# Interface substitutions in a minibinder against 40S ribosomal protein S13

The target is eukaryotic 40S ribosomal protein S13.

Target sequence: MFSKISNVCKGMAPEIPEDLYHLVKKAVSIRKHLERCRKDRDSKYRLILVESRIHRLARYYKTSKALPPSWRYESSTASTLIG

Starting binder sequence: SERRRIRELRRMIRRALRILRRSKDPQIRAIAASIREDFERNPGLGVYSLELMLSQLRILLAAHAEDNQ

Predicted complex (target, then binder):
Amino acid sequence: MFSKISNVCKGMAPEIPEDLYHLVKKAVSIRKHLERCRKDRDSKYRLILVESRIHRLARYYKTSKALPPSWRYESSTASTLIG
Amino acid sequence: SERRRIRELRRMIRRALRILRRSKDPQIRAIAASIREDFERNPGLGVYSLELMLSQLRILLAAHAEDNQ
């Protein structure tokens, strides 16, 4: 895990730690699925759990200063965080 | 004021968790329990985080209500 974060931070575009980036990517993927399958309750529940992990991890990184205190995950703009 | 808003949000979150604890759907209960744990372990959460928690609980409340009738 640390080696992946180190490599990404040295030469790649993500503004956020790699594990947080992967969680945001997963949330965006689930949201895209829900656009097609709006009544899929299991995916709605999965999205809640993934977004909860995003917020917990973001709080951790803000206290360790790996993430700016102004950083926010917004479901409506989350795809721009991984682009 | 922000303190008043935080108190209102916390009250709404506690009420939602009390309702969802009674859900017959174990998946709803498990997700609500996860939110409850995060809420209780982080008493200093601000308006942004509390509003997110409440929006998630409202999704569960809608599913709970649909299951009942």

All structures and changes in binding described here are computed from models of the interface rather than measured.

## Charged contacts and the surface around Y45

The first variant, D38→A/D67→H, has far weaker predicted binding than the starting design, which serves as the initial baseline. In that design, the binder's D38 forms a salt bridge with target R59 and rests against R56, while its D67 pairs with target R41. The model cannot place the variant reliably, perhaps because two acidic partners for a basic surface disappear together.

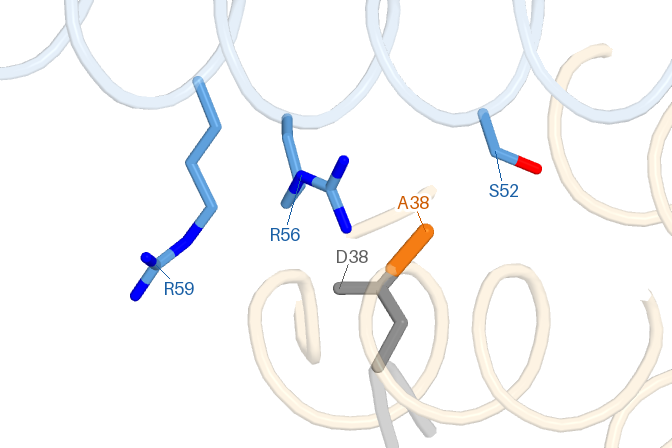
Binder substitution D38→A beside target S52, R56 and R59, with the old side chain in gray, the new in orange and target residues in blue. Dashes in these pictures mark polar contacts in a single prediction; some don't hold up in repeat predictions, and the text doesn't count them.

I31→R/L52→E is also expected to reduce affinity sharply. Binder I31, on helix 2, normally lies against target Y45 and L49, and binder L52, on helix 3, against target H55. No dependable complex emerges, plausibly because burying charges in place of these hydrophobic groups is costly.

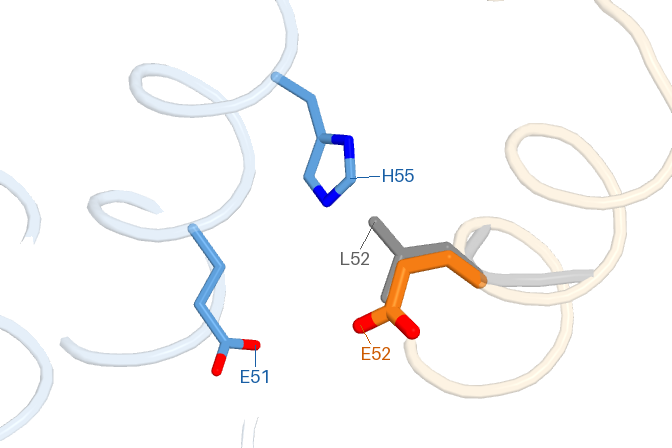
L52→E near target E51 and H55, with the variant superimposed on the baseline pose.

With Q27→W/D38→W, the design is much less likely to bind, by the model. Bulky rings replace the glutamine that meets target Y45 and the aspartate that pairs with target R59. Crowding or lost charge pairing could be responsible, but the variant's placement is too uncertain to say.

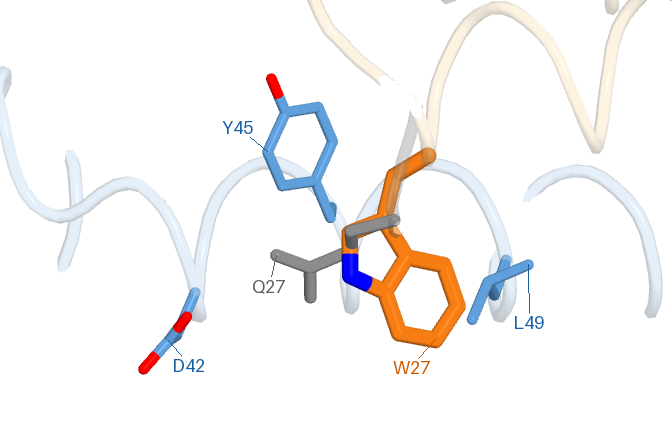
Q27→W with target D42, Y45 and L49.

Predicted binding is weaker for Q27→N/E66→M. The shorter amide still reaches target Y45, while the methionine loses the marginal contact that binder E66 has with target R41. Removing negative charge near that arginine may matter, although these small contact changes do not clearly explain the result.

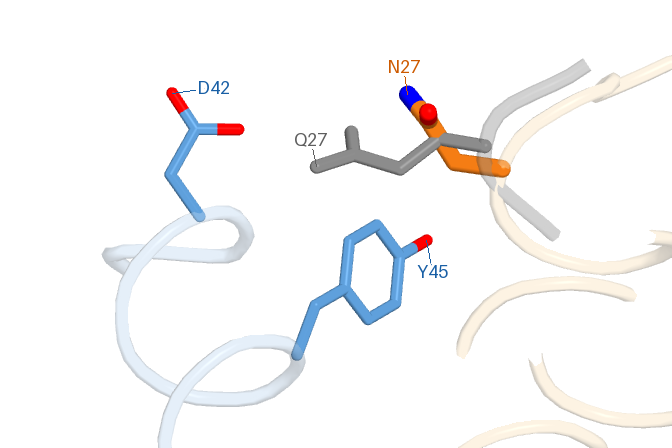
Q27→N alongside target D42 and Y45.

## The binder loop and the region around R59 and R72

The loop substitutions N42→W/L45→W weaken predicted binding greatly. Both tryptophans lie against target R59, which binder L45 previously contacts and N42 only grazes. Binder D38 switches its salt bridge from target R59 to R56, and binder Q56 gains a hydrogen bond to target E51. The large rings may disturb a favorable arrangement around R59.

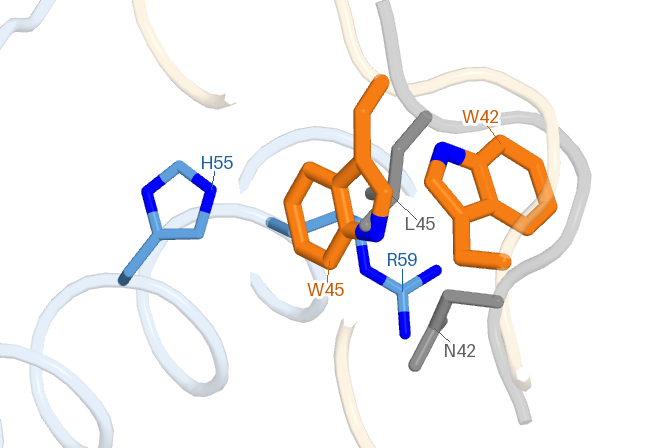
L45→W and N42→W with target H55 and R59.

A large loss of affinity is expected for Q27→N/Y48→K. Binder Y48 rests against target H55 and R72 and hydrogen-bonds to the backbone of target Y73; lysine preserves only the R72 contact. Binder N27 still meets target Y45, which gains a hydrogen bond from binder D25. Losing the tyrosine's ring and hydroxyl is a likely cause, though the substitutions are not separated.

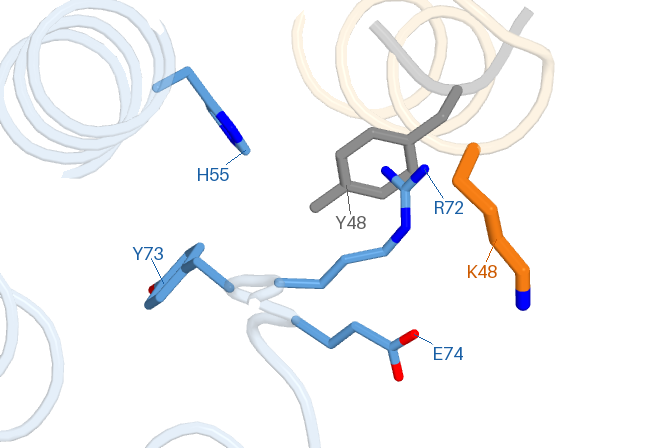
Y48→K among target H55, R72, Y73 and E74.

L45→R/Y48→L likewise makes binding far less likely in the model. No reliable pose is found. Arginine introduces positive charge where binder L45 touches target R59, and leucine cannot reproduce the tyrosine's side-chain hydrogen bonding, so either change could contribute.

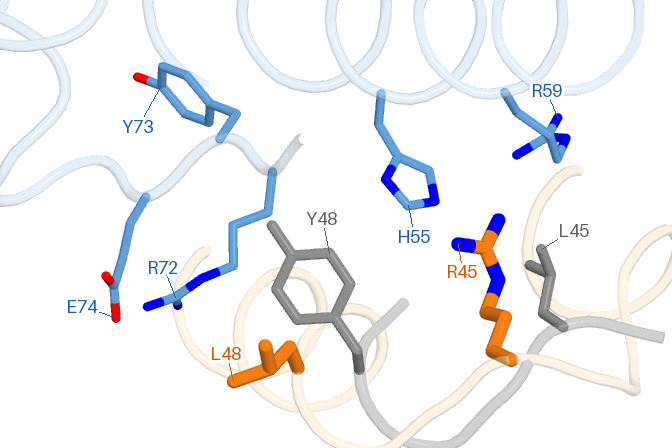
Y48→L and L45→R with target H55, R59, R72, Y73 and E74.

## The helical contacts around R41 and Y45

For Q27→R/I31→V, predicted binding is stronger, and both substitutions enter the baseline. Binder R27 keeps the contact with target Y45 and adds a salt bridge to D42, despite lying near the like-charged R41. Binder V31 touches target I48 as well as Y45 and L49. The gain may reflect the new charge pair, a better fit of the smaller branched side chain, or both.

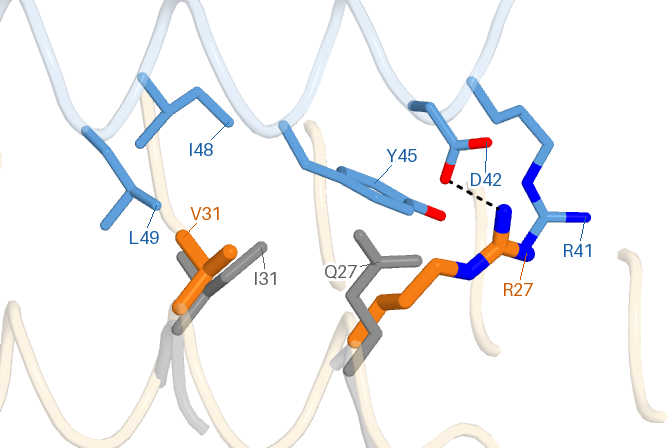
I31→V and Q27→R facing target R41, D42, Y45, I48 and L49.

Against this new baseline, R27→H/Y48→V is expected to reduce affinity substantially. Histidine retains contact with target Y45 but loses the bridge to D42. Valine only brushes target R72, giving up the H55 contact and the Y73 hydrogen bond. Both ends of the interface thus appear to lose support.

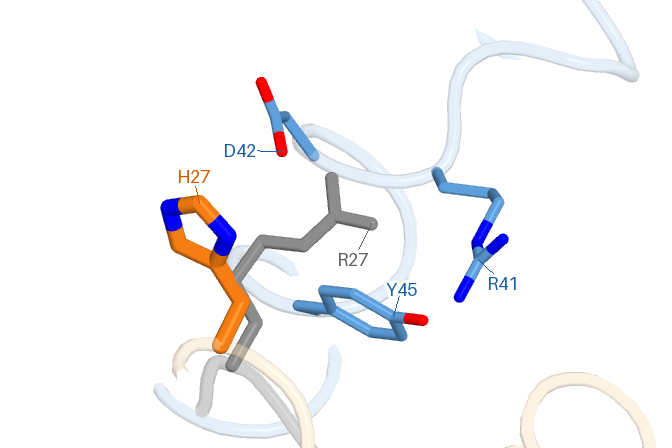
R27→H near target R41, D42 and Y45.

S49→A/A63→H leaves predicted binding essentially unchanged and is not retained. Binder H63 contacts target R41 and Y45 more fully than alanine does and hydrogen-bonds to Y45, while binder E66 gains a bridge to R41. However, binder D25 loses its own bridge to R41, binder I59 and L60 lose contact with target I48, and position 49 no longer grazes target R59. These gains and losses may cancel.

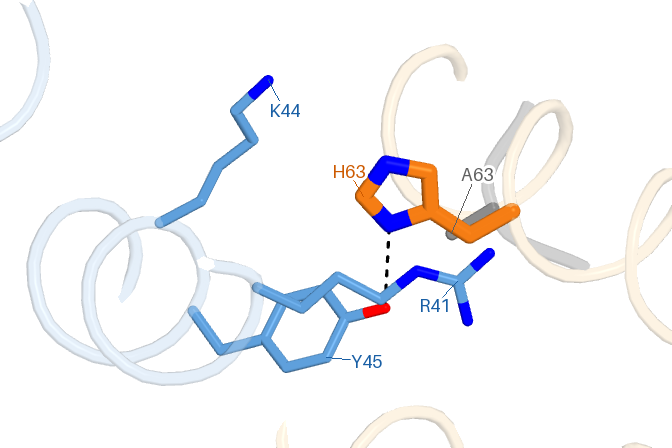
A63→H with target R41, K44 and Y45.

Q56→S/A63→D is expected to enhance affinity and becomes the baseline. Where alanine makes only slight contact, binder D63 forms salt bridges with target R41 and K44 and a hydrogen bond with Y45. Binder E66 also pairs with R41. Serine keeps position 56 against target I48, although binder Y48 loses contact with target H55. An acid suits this basic patch and probably drives the gain, but its effect is not isolated.

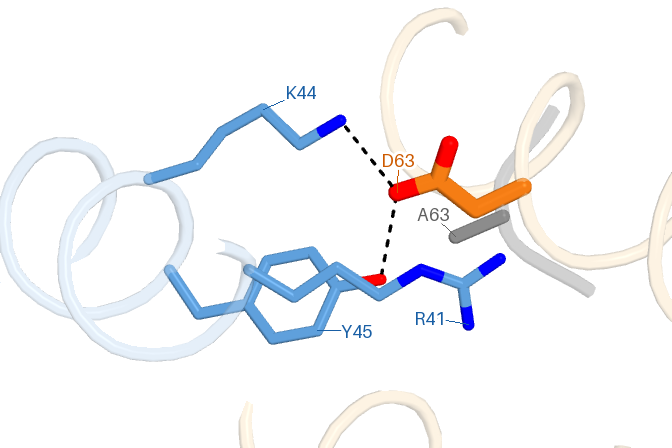
A63→D beside target R41, K44 and Y45.

The variant L60→E/D67→N is far less likely to bind, according to the model. It puts a charge where binder L60 nestles against target Y45 and I48, and neutralizes one partner of target R41. The complex cannot be modelled with confidence, which suggests that acidic groups help only in suitable places.

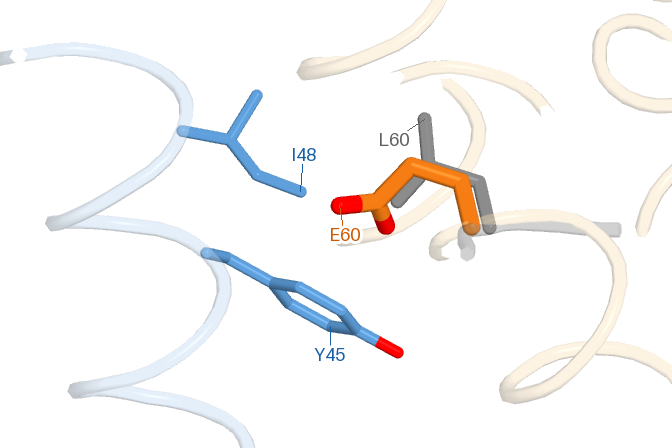
L60→E near target Y45 and I48, with the variant overlaid on the baseline pose.

## The central face and its flanks

Predicted affinity stays about level with S34→R/S49→D, so the baseline stands. Both serines make only marginal contacts. Binder D49 now pairs with target R59, and binder D63 adds a backbone hydrogen bond with target R41. Binder R34 rests on target L49 but approaches R56, where repulsion may offset the gains.

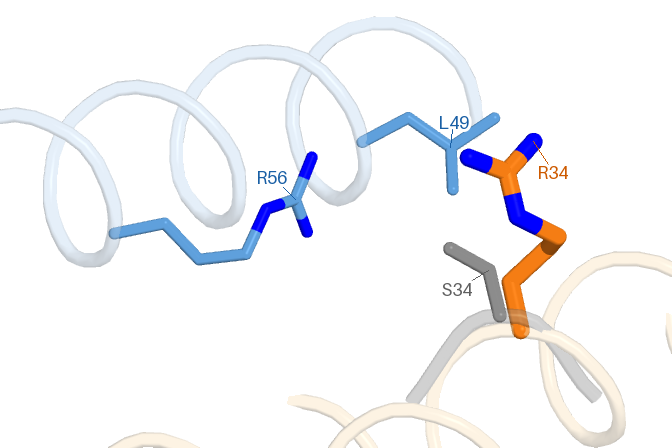
S34→R with target L49 and R56.

R27→A/D63→A gives much weaker predicted binding. Binder A27 still touches target Y45, but the two positions lose their salt bridges to target D42, R41 and K44 and the hydrogen bond to Y45. Binder I59 also leaves target K44, and binder E66 loses its bridge to R41. Binder Y48 regains target H55, apparently too little to replace this polar network.

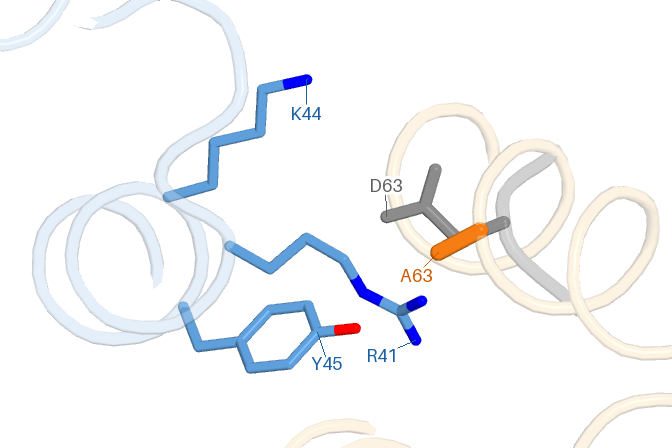
D63→A alongside target R41, K44 and Y45.

The model expects V31→L/L60→I to reduce affinity. Binder L31 touches the same target residues as valine, namely Y45, I48 and L49, whereas binder I60 keeps I48 but loses Y45. Since both positions remain hydrophobic, side-chain shape seems to matter here.

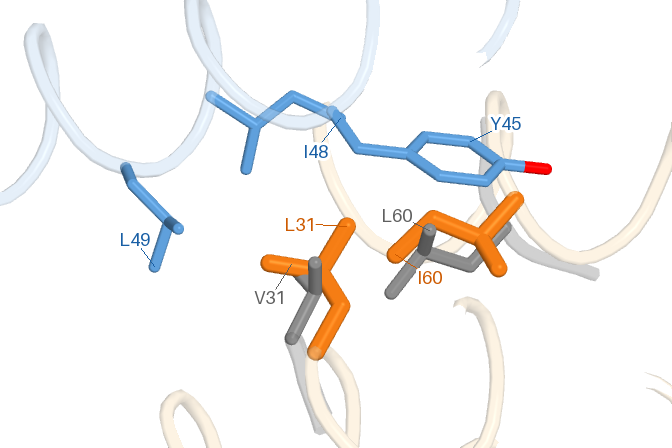
V31→L and L60→I against target Y45, I48 and L49.

With S34→V/L52→F, predicted binding is stronger, and both substitutions are kept. Valine settles against target L49, which serine scarcely reaches, without bringing a positive charge toward R56. Phenylalanine extends the leucine's contact with target H55 to E51 and S52. Binder Y48 also returns to H55, and binder D63 gains a backbone hydrogen bond with target R41. Fuller packing is a plausible explanation, though neither substitution is tested alone.

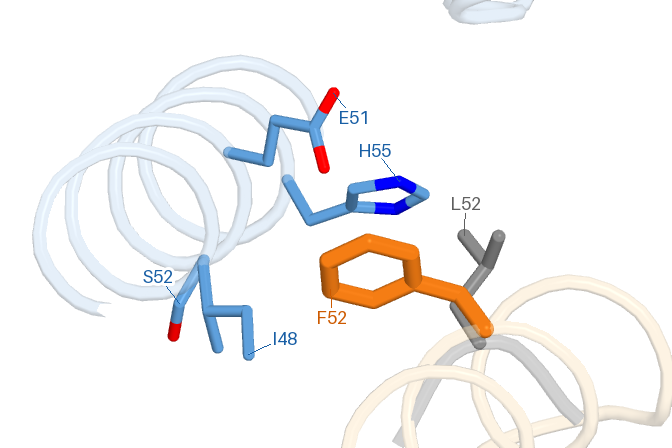
L52→F with target I48, E51, S52 and H55.

## The complete interface

The best design overall carries Q27→R/I31→V/S34→V/L52→F/Q56→S/A63→D. Its predicted binding is far stronger than that of the starting design, and its interface is modelled with confidence.

Final binder sequence: SERRRIRELRRMIRRALRILRRSKDPRIRAVAAVIREDFERNPGLGVYSLEFMLSSLRILLADHAEDNQ

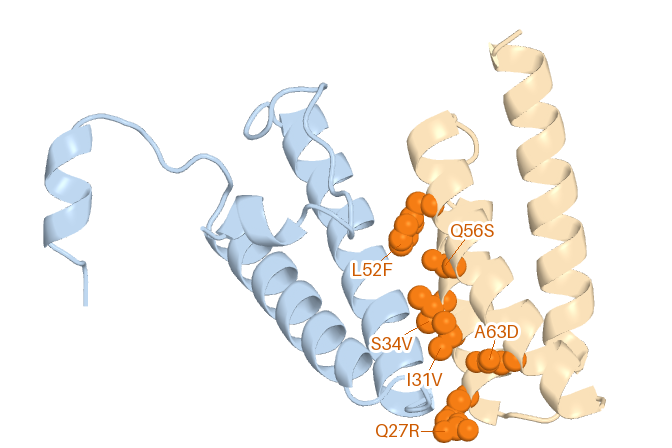
The whole final complex, with the target in pale blue, the binder in pale orange and side chains that differ from the start as orange spheres.

The predictions favor a hydrophobic center flanked by matched charges, although paired substitutions leave individual contributions uncertain. In the center, binder V31, V34, I59 and L60 supply aliphatic side chains to the patch formed by target Y45, I48 and L49, and an aromatic ring at binder position 52 covers target E51, S52 and H55.

On one flank, the model favors an acid at binder position 63 for target R41 and K44, supported by acids at 25, 66 and 67, and an arginine at 27 for target D42. On the other, it favors keeping binder D38 and L45 against target R59, and a tyrosine at 48 to reach target H55, R72 and the Y73 backbone. The predictions argue against charges at binder positions 31, 52 and 60, tryptophans in the loop, replacing Y48, and removing the side chains that form the flanking salt bridges.